Researcher: The target is an iron-sulfur cluster biosynthesis family protein from Bacillaceae, possibly just one domain of it.

Target sequence: MNIQITKSAFSELSNRSNTFLDNYLSLKYDIDGCGCVVSGVIHLVEVELTEIEESLVLAKSNLPNVKVVYERQYEWVYDDDMLIDYESKVNSFILKSSNQIFNPRMKFIQEG

Starting nanobody, numbered sequentially along the chain: EVQLVESGGGLVQAGGSLRLSCVASGILTDDTIMAWYRQPPGNERDWVATIVGRNTLYADSVKGRFTVSRDNAKNTLYLQMNSLEPEDTATYYCWDFEPDIWGQGTLVTVSS

The two are predicted to dock like this:
């Protein structure tokens, strides 16, 4: 997976977190109470990792020190080329590709 | 087009100080996202510090010793490096998020 982070998304991440460049950003596919694996919701989660576990895959970021991981078991959810954007008018991150919008209102969560 | 030129590198004894400059050919504004990176000999580039709008972000290894700043009137990004250690020896690069360009680097050597 290649992931592009836009200027607006980077700026908003820096407003919300002063640690995200030291940590990992994880795309987490959350399967809510319906239990339907194809209707999960993707969150962007800042996580502290000392090593990348086998359950995680490191994406190739357009930014040199932004480390993005995603869950191996949910690799089928994503396209090869992904984009994280931010829309200030609705105060939300956007996860999309050239083919589709994966989450137009993606939450950013800091796991402390 | 847009170019970044670093200067101010050199040989310094441990405990010493240096100030690096990065002159941008473009206009710097409060929306500018710029960063300093460094590449120690035989290693990959490591993130050092970022300025984004009103925020500054620092790698843990340089917090309290390094200060990034921007002079928009001079189109210049600075890195003030204090209490230098031999581990700070690297080629220091200036980076501009948009249009995603790098300077040619300036070598800093810290002798014990």
């Amino acid at each position: 997976m290649n992931i592009q982070i836009t200027k607006s998304a980077f700026s908003e991440l820096s407003n919300r977190s002063n640690t995200f460049l030291d940590n990992y950003l994880s795309l987490k596919y959350d399967i809510d109470g319906c239990g339907c694996v194809v209707s999960g919701v993707i969150h962007l989660v800042e996580v502290e990792l000392t090593e990348i576990e086998e359950s995680l895959v490191l994406a190739k970021s357009n930014l040199p020190n932004v480390k993005v991981v995603y869950e191996r078991q949910y690799e089928w959810v994503y396209d090869d080329d992904m984009l994280i954007d931010y829309e200030s008018k609705v105060n939300s991150f956007i996860l999309k590709s050239s083919n589709q919008i994966f989450n137009p209102r993606m939450k950013f969560i800091q796991e402390g | 087009e847009v170019q970044l030129v670093e200067s101010g590198g050199g040989l310094v004894q441990a405990g010493g100080s240096l100030r690096l400059s990065c002159v941008a050919s473009g206009i710097l504004t409060d929306d500018t996202i710029m960063a300093w990176y460094r590449q120690p000999p035989g290693n990959e580039r490591d993130w050092v510090a970022t300025i984004v709008g009103r925020n500054t972000l620092y790698a843990d290894s340089v917090k309290g010793r390094f200060t990034v700043s921007r002079d928009n009137a001079k189109n210049t990004l600075y890195l003030q490096m204090n209490s230098l250690e031999p581990e700070d020896t690297a080629t220091y690069y200036c980076w501009d998020f948009e249009p995603d360009i790098w300077g040619q680097g300036t070598l800093v050597t810290v002798s014990s």

Modeller: The structures and binding outcomes here are all computer predictions rather than measurements.

Researcher: What do Tyr58→Phe in the nanobody's CDR2 and Phe97→Asn in CDR3 do together? Tyr58 grazes the target's Asp22, while Phe97 rests against its Lys7, Phe10 and Leu63.

Modeller: The pair is expected to hurt. Phe58 still grazes Asp22, but Asn97 reaches only Leu63. Lost nonpolar packing is the likely cause, though the two changes are not separated.

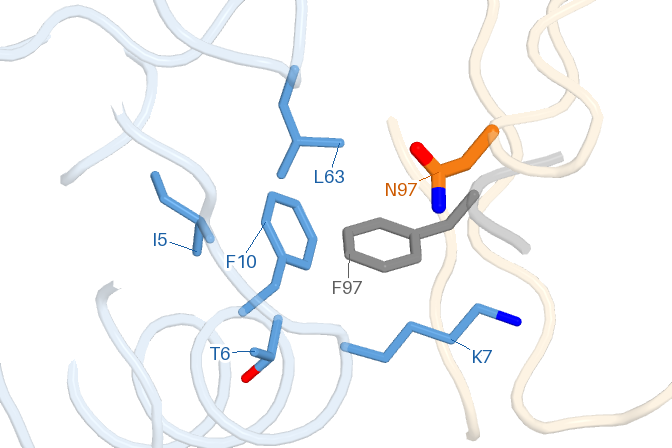
Phe97→Asn near the target's Lys7, Phe10 and Leu63, with the old side chain gray, the new one orange and target residues blue. These views use one predicted model apiece and draw its polar contacts as dashes; the description keeps to bonds found in a majority of the models.

Researcher: What about Ile33→Tyr in CDR1 with Glu98→Gln in CDR3? Ile33 lies against the target's Lys7 and Phe10, and Glu98 forms a salt bridge with that lysine.

Modeller: They are expected to hurt badly, and no reliable binding arrangement emerges. Tyrosine may crowd the target's helix, and neutral glutamine cannot form a salt bridge. Either could be responsible.

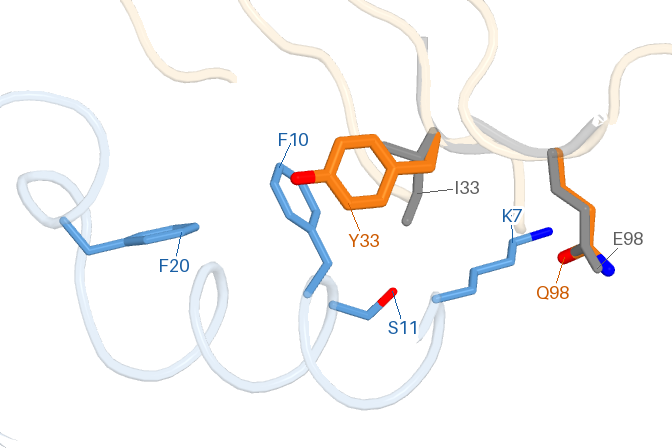
Ile33→Tyr and Glu98→Gln, overlaid on the earlier pose beside the target's Lys7 and Phe10.

Researcher: How does Phe97→His fare, putting a different ring where phenylalanine meets the target's Lys7, Phe10 and Leu63?

Modeller: It is expected to hurt, and the nanobody's placement becomes uncertain. Histidine is smaller and more polar, which probably suits this greasy patch poorly.

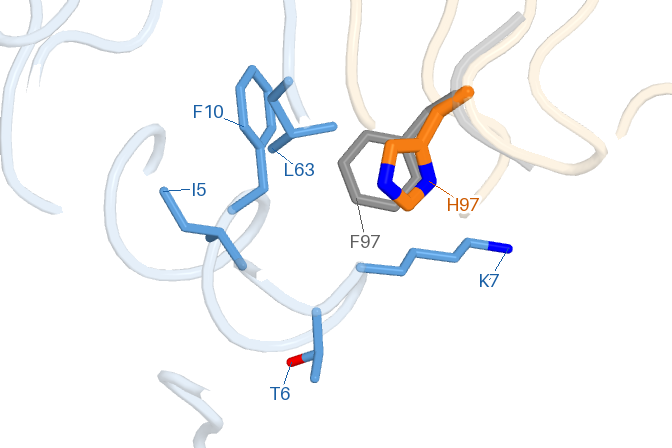
Phe97→His beside the target's Lys7, Phe10 and Leu63.

Researcher: In CDR2, Val52 touches the target's Ser11 and Ser14, and Leu57 its Asn18, Phe20 and Leu21. What follows from Val52→Ile with Leu57→Lys?

Modeller: The variant is expected to hurt considerably, leaving no dependable model of the complex. Lysine may bring an unwelcome charge to a largely nonpolar contact, or isoleucine may be too bulky against the helix.

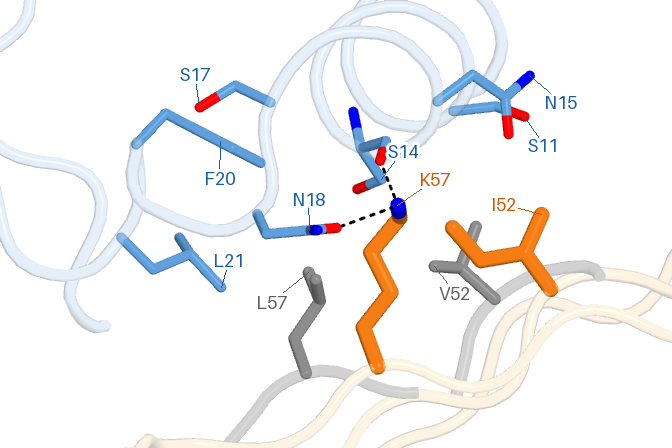
Val52→Ile and Leu57→Lys near the target's Ser11, Ser14, Phe20 and Leu21.

Researcher: And Phe97→Trp, enlarging the ring that sits on the target's Lys7, Phe10 and Leu63?

Modeller: Little difference is expected. Tryptophan keeps all three contacts and also reaches the target's Thr6. The site seems to have room for a larger ring without rewarding it.

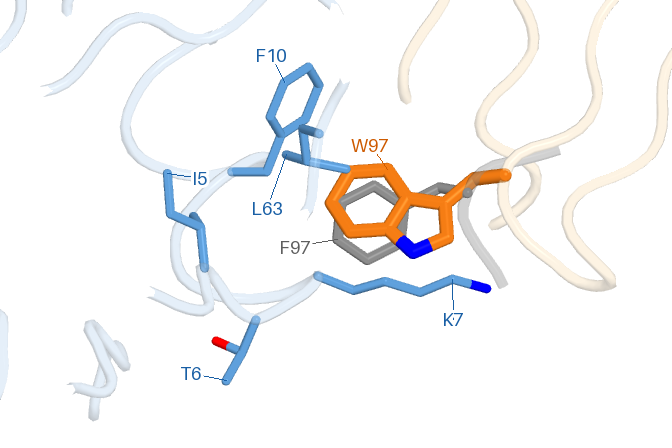
Phe97→Trp with the target's Thr6, Lys7, Phe10 and Leu63.

Researcher: Thr32 in CDR1 only brushes the target's Lys7. Does Thr32→Gln matter?

Modeller: It is expected to be neutral. Glutamine makes the same glancing contact, so this side chain probably contributes little.

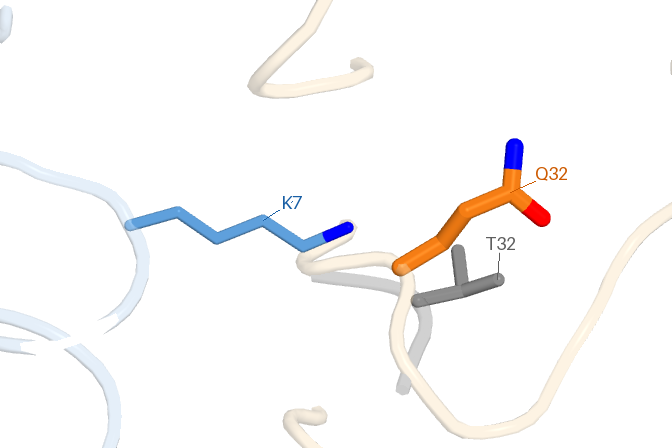
Thr32→Gln beside the target's Lys7.

Researcher: What about Thr29→Tyr with Phe97→Met? Thr29, in CDR1, has no consistent target contact, while Phe97 covers the target's Lys7, Phe10 and Leu63.

Modeller: Predicted binding stays about level. Tyr29 also finds no steady partner, Met97 keeps all three contacts, and the nanobody's Asp31 gains packing and a salt bridge with Lys7. A long, flexible, nonpolar chain can apparently replace the ring, at least in this combination.

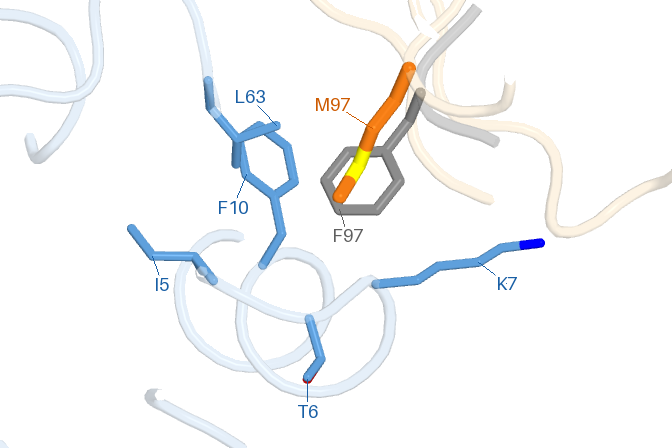
Phe97→Met with the target's Lys7, Phe10 and Leu63.

Researcher: Phe97→Gly removes the side chain facing the target's Lys7, Phe10 and Leu63. What happens?

Modeller: That is expected to hurt severely, and the model cannot place the nanobody with confidence. Glycine presumably leaves the patch uncovered and may also loosen CDR3.

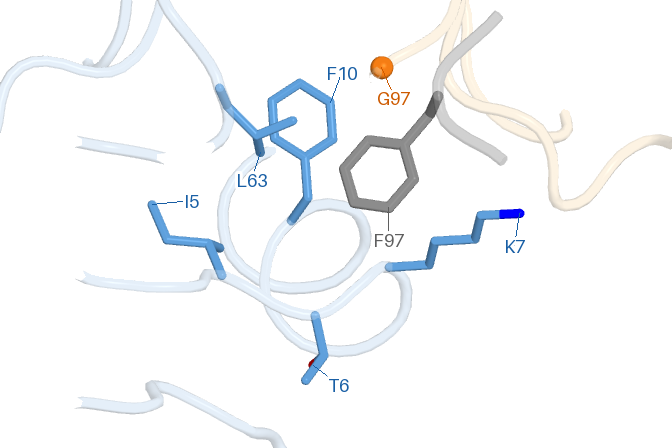
Phe97→Gly near the target's Lys7, Phe10 and Leu63.

Researcher: Asp31 in CDR1 hydrogen-bonds through its backbone to the target's Lys7. How does Asp31→Gly compare?

Modeller: It is expected to neither help nor hurt. Glycine retains the bond, which needs no side chain, and that probably explains the tolerance.

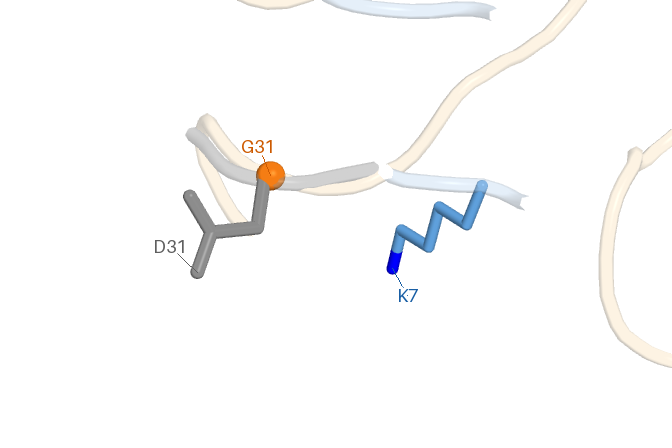
Asp31→Gly beside the target's Lys7.

Researcher: What of Leu57→Tyr with Phe97→Ile? Leu57 meets the target's Asn18, Phe20 and Leu21, and Phe97 its Lys7, Phe10 and Leu63.

Modeller: Together they are expected to hurt. Tyr57 keeps leucine's contacts, adds the target's Ser14 and hydrogen-bonds to its Ser17 backbone, but Ile97 retains only Leu63. The nanobody's Thr50 gains a hydrogen bond to the target's Asn65, while its Tyr37, Val52 and Asn55 lose contacts with Asn65, Ser11 and Asn15, respectively. Branched isoleucine may lack the necessary reach, though tyrosine could also be shifting the fit.

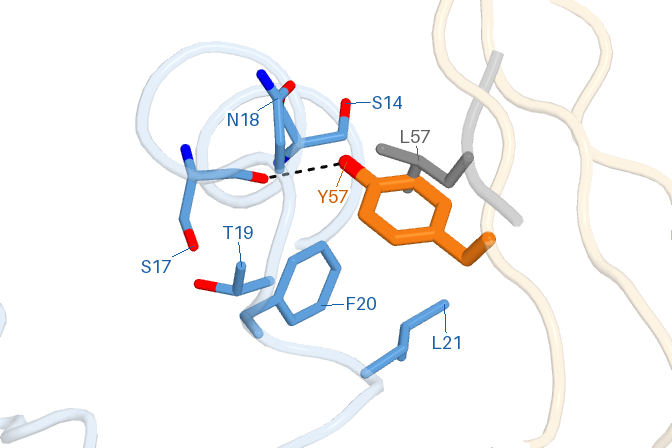
Leu57→Tyr with the target's Ser14, Ser17, Asn18, Phe20 and Leu21.

Researcher: What does Glu98→Leu do at the position that forms a salt bridge with the target's Lys7?

Modeller: This change is expected to hurt. Leucine lies against Lys7 but cannot pair with its charge, suggesting that packing is a poor substitute for the salt bridge.

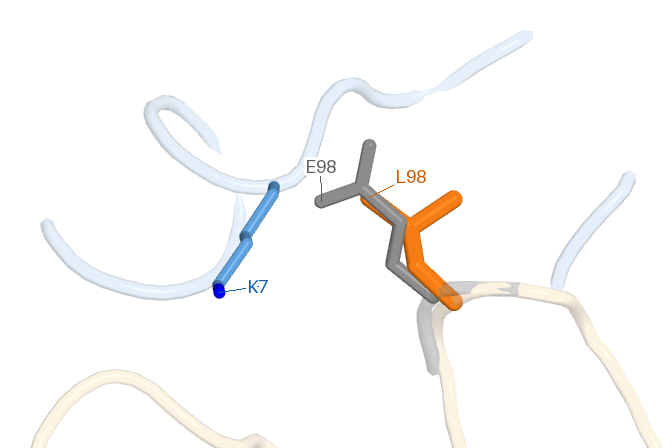
Glu98→Leu beside the target's Lys7.

Researcher: How about Val52→Leu with Phe97→Tyr? Val52 sits on the target's Ser11 and Ser14, and Phe97 on its Lys7, Phe10 and Leu63.

Modeller: They are expected to hurt a great deal, with no trustworthy docked structure. Leucine may crowd the helix, or tyrosine's hydroxyl may be buried without a partner. Both variants that enlarge residue 52 fare very poorly, but each carries another change.

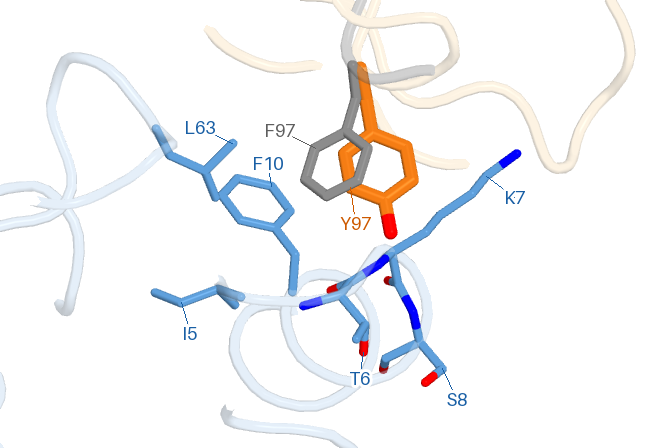
Phe97→Tyr, overlaid on the earlier pose near the target's Lys7, Phe10 and Leu63.

Researcher: Gly53 in CDR2 makes no lasting contact with the target. What comes of Gly53→Pro?

Modeller: It is expected to help, and this becomes the best design so far. Pro53 just skims the target's Ser11, which the nanobody's Val52 no longer touches. The nanobody's Asn55 switches a hydrogen bond from the target's Asn15 to Asn18. These contacts do not clearly explain the gain; proline may stiffen the loop in a useful shape.

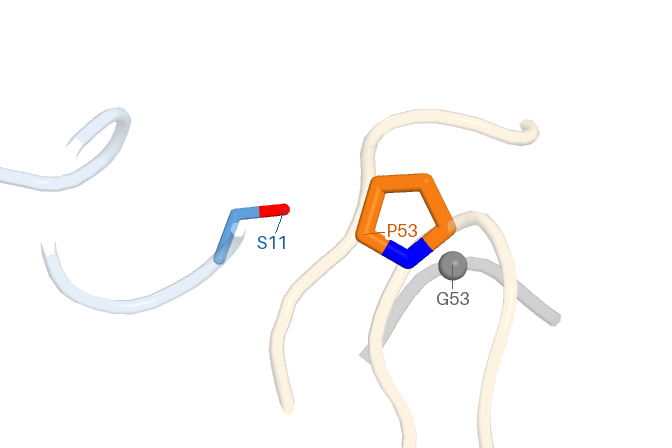
Gly53→Pro beside the target's Ser11.

Researcher: With Pro53 in place, what about Asp100→Tyr in CDR3? The aspartate only grazes the target's Asn62.

Modeller: This is also expected to help, so Tyr100 joins Pro53 in the best design so far. Its ring settles against the target's Leu63 and Pro64. A broad aromatic face probably suits those nonpolar loop residues better than a short, charged side chain.

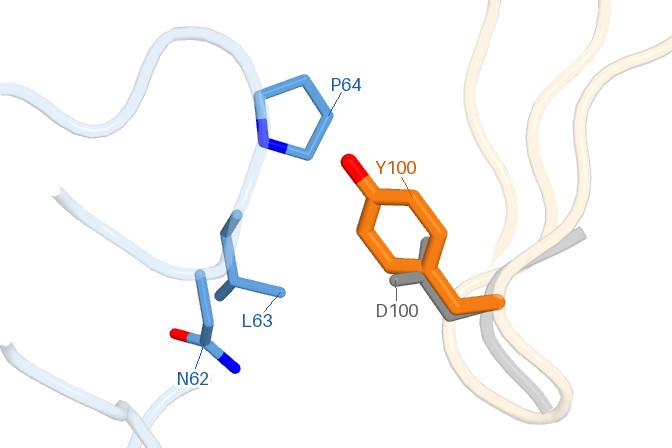
Asp100→Tyr with the target's Asn62, Leu63 and Pro64.

Researcher: On that design, how does Ile33→Ala fare, shortening the side chain that touches the target's Lys7 and Phe10?

Modeller: Alanine is expected to hurt sharply, and no convincing complex is predicted. A lone methyl group probably cannot fill the space against the helix. With nothing else changed, this points to Ile33 as an anchor.

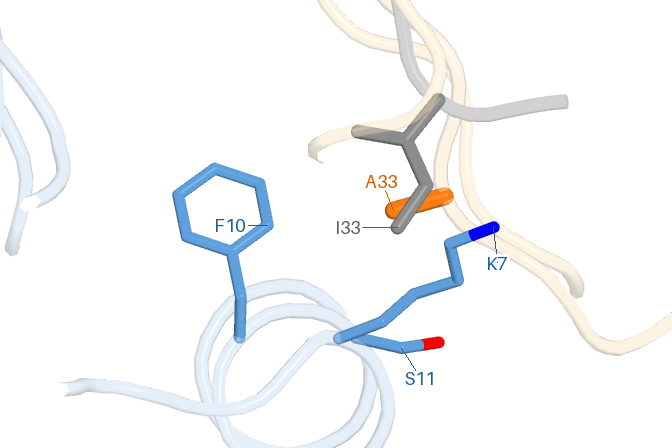
Ile33→Ala near the target's Lys7, Phe10 and Ser11.

Researcher: What do Thr50→Met and Val52→Thr do in CDR2? In the best design so far, Thr50 touches the target's Phe10, and Val52 its Phe10 and Ser14.

Modeller: The pair is expected to help and is kept. Met50 spans the target's Phe10 and Leu21, while Thr52 leaves Phe10 but stays against Ser14 and hydrogen-bonds to it. In the nanobody's framework, Asp46 and the Trp47 backbone gain hydrogen bonds to the target's Asn65. Trp47 also gains one to the target's Asp22, as the Asp60 backbone loses its own. Methionine's reach and threonine's hydroxyl, added with little change in size, are both plausible contributors, but neither is isolated.

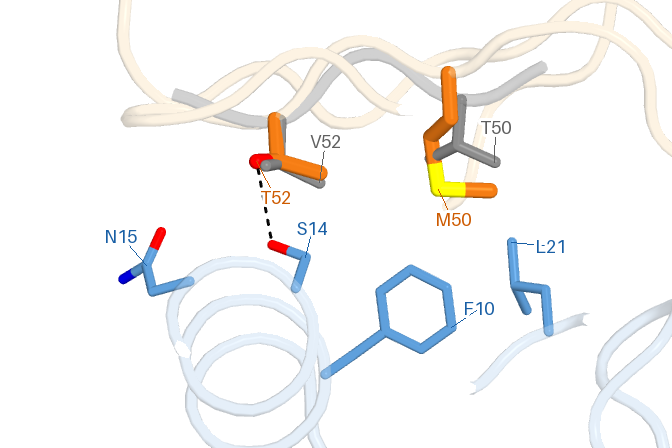
Thr50→Met and Val52→Thr with the target's Phe10, Ser14 and Leu21.

Researcher: Which design is best overall?

Modeller: The one carrying Thr50→Met, Val52→Thr, Gly53→Pro and Asp100→Tyr. It is predicted to bind far better than the starting nanobody, with a confidently modelled interface.

Final sequence: EVQLVESGGGLVQAGGSLRLSCVASGILTDDTIMAWYRQPPGNERDWVAMITPRNTLYADSVKGRFTVSRDNAKNTLYLQMNSLEPEDTATYYCWDFEPYIWGQGTLVTVSS

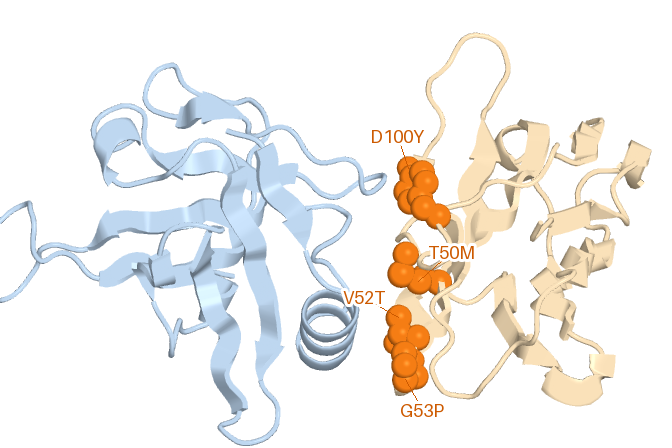
The whole final complex, with the target pale blue, the nanobody pale orange and side chains that differ from the start as orange spheres.

Researcher: What does this target want from a binder?

Modeller: The predictions favor nonpolar cover over the target's Phe10, Leu63 and the stem of Lys7. On the nanobody, that means isoleucine at 33 and a long or broad hydrophobic side chain at 97, where phenylalanine, tryptophan and apparently methionine serve. Glu98 supplies a negative charge for the tip of Lys7, and Tyr100 extends the cover across the target's Leu63 and Pro64.

In CDR2, they favor Pro53 and the pairing of Met50 with Thr52, which offers nonpolar reach toward the target's Leu21 and a compact hydrogen-bonding partner for its Ser14. Leu57 stays against the target's Phe20, while framework residues Tyr37, Trp47 and Trp102 help cover its Pro64 and Asn65. The nanobody's positions 29, 31 and 32 appear more forgiving.

The predictions argue against shrinking residue 33, putting small or polar residues at 97, and removing the charge at 98. Tyrosine at 33, extra bulk at 52, lysine or tyrosine at 57, and isoleucine or tyrosine at 97 also look risky, though each appears only alongside another change.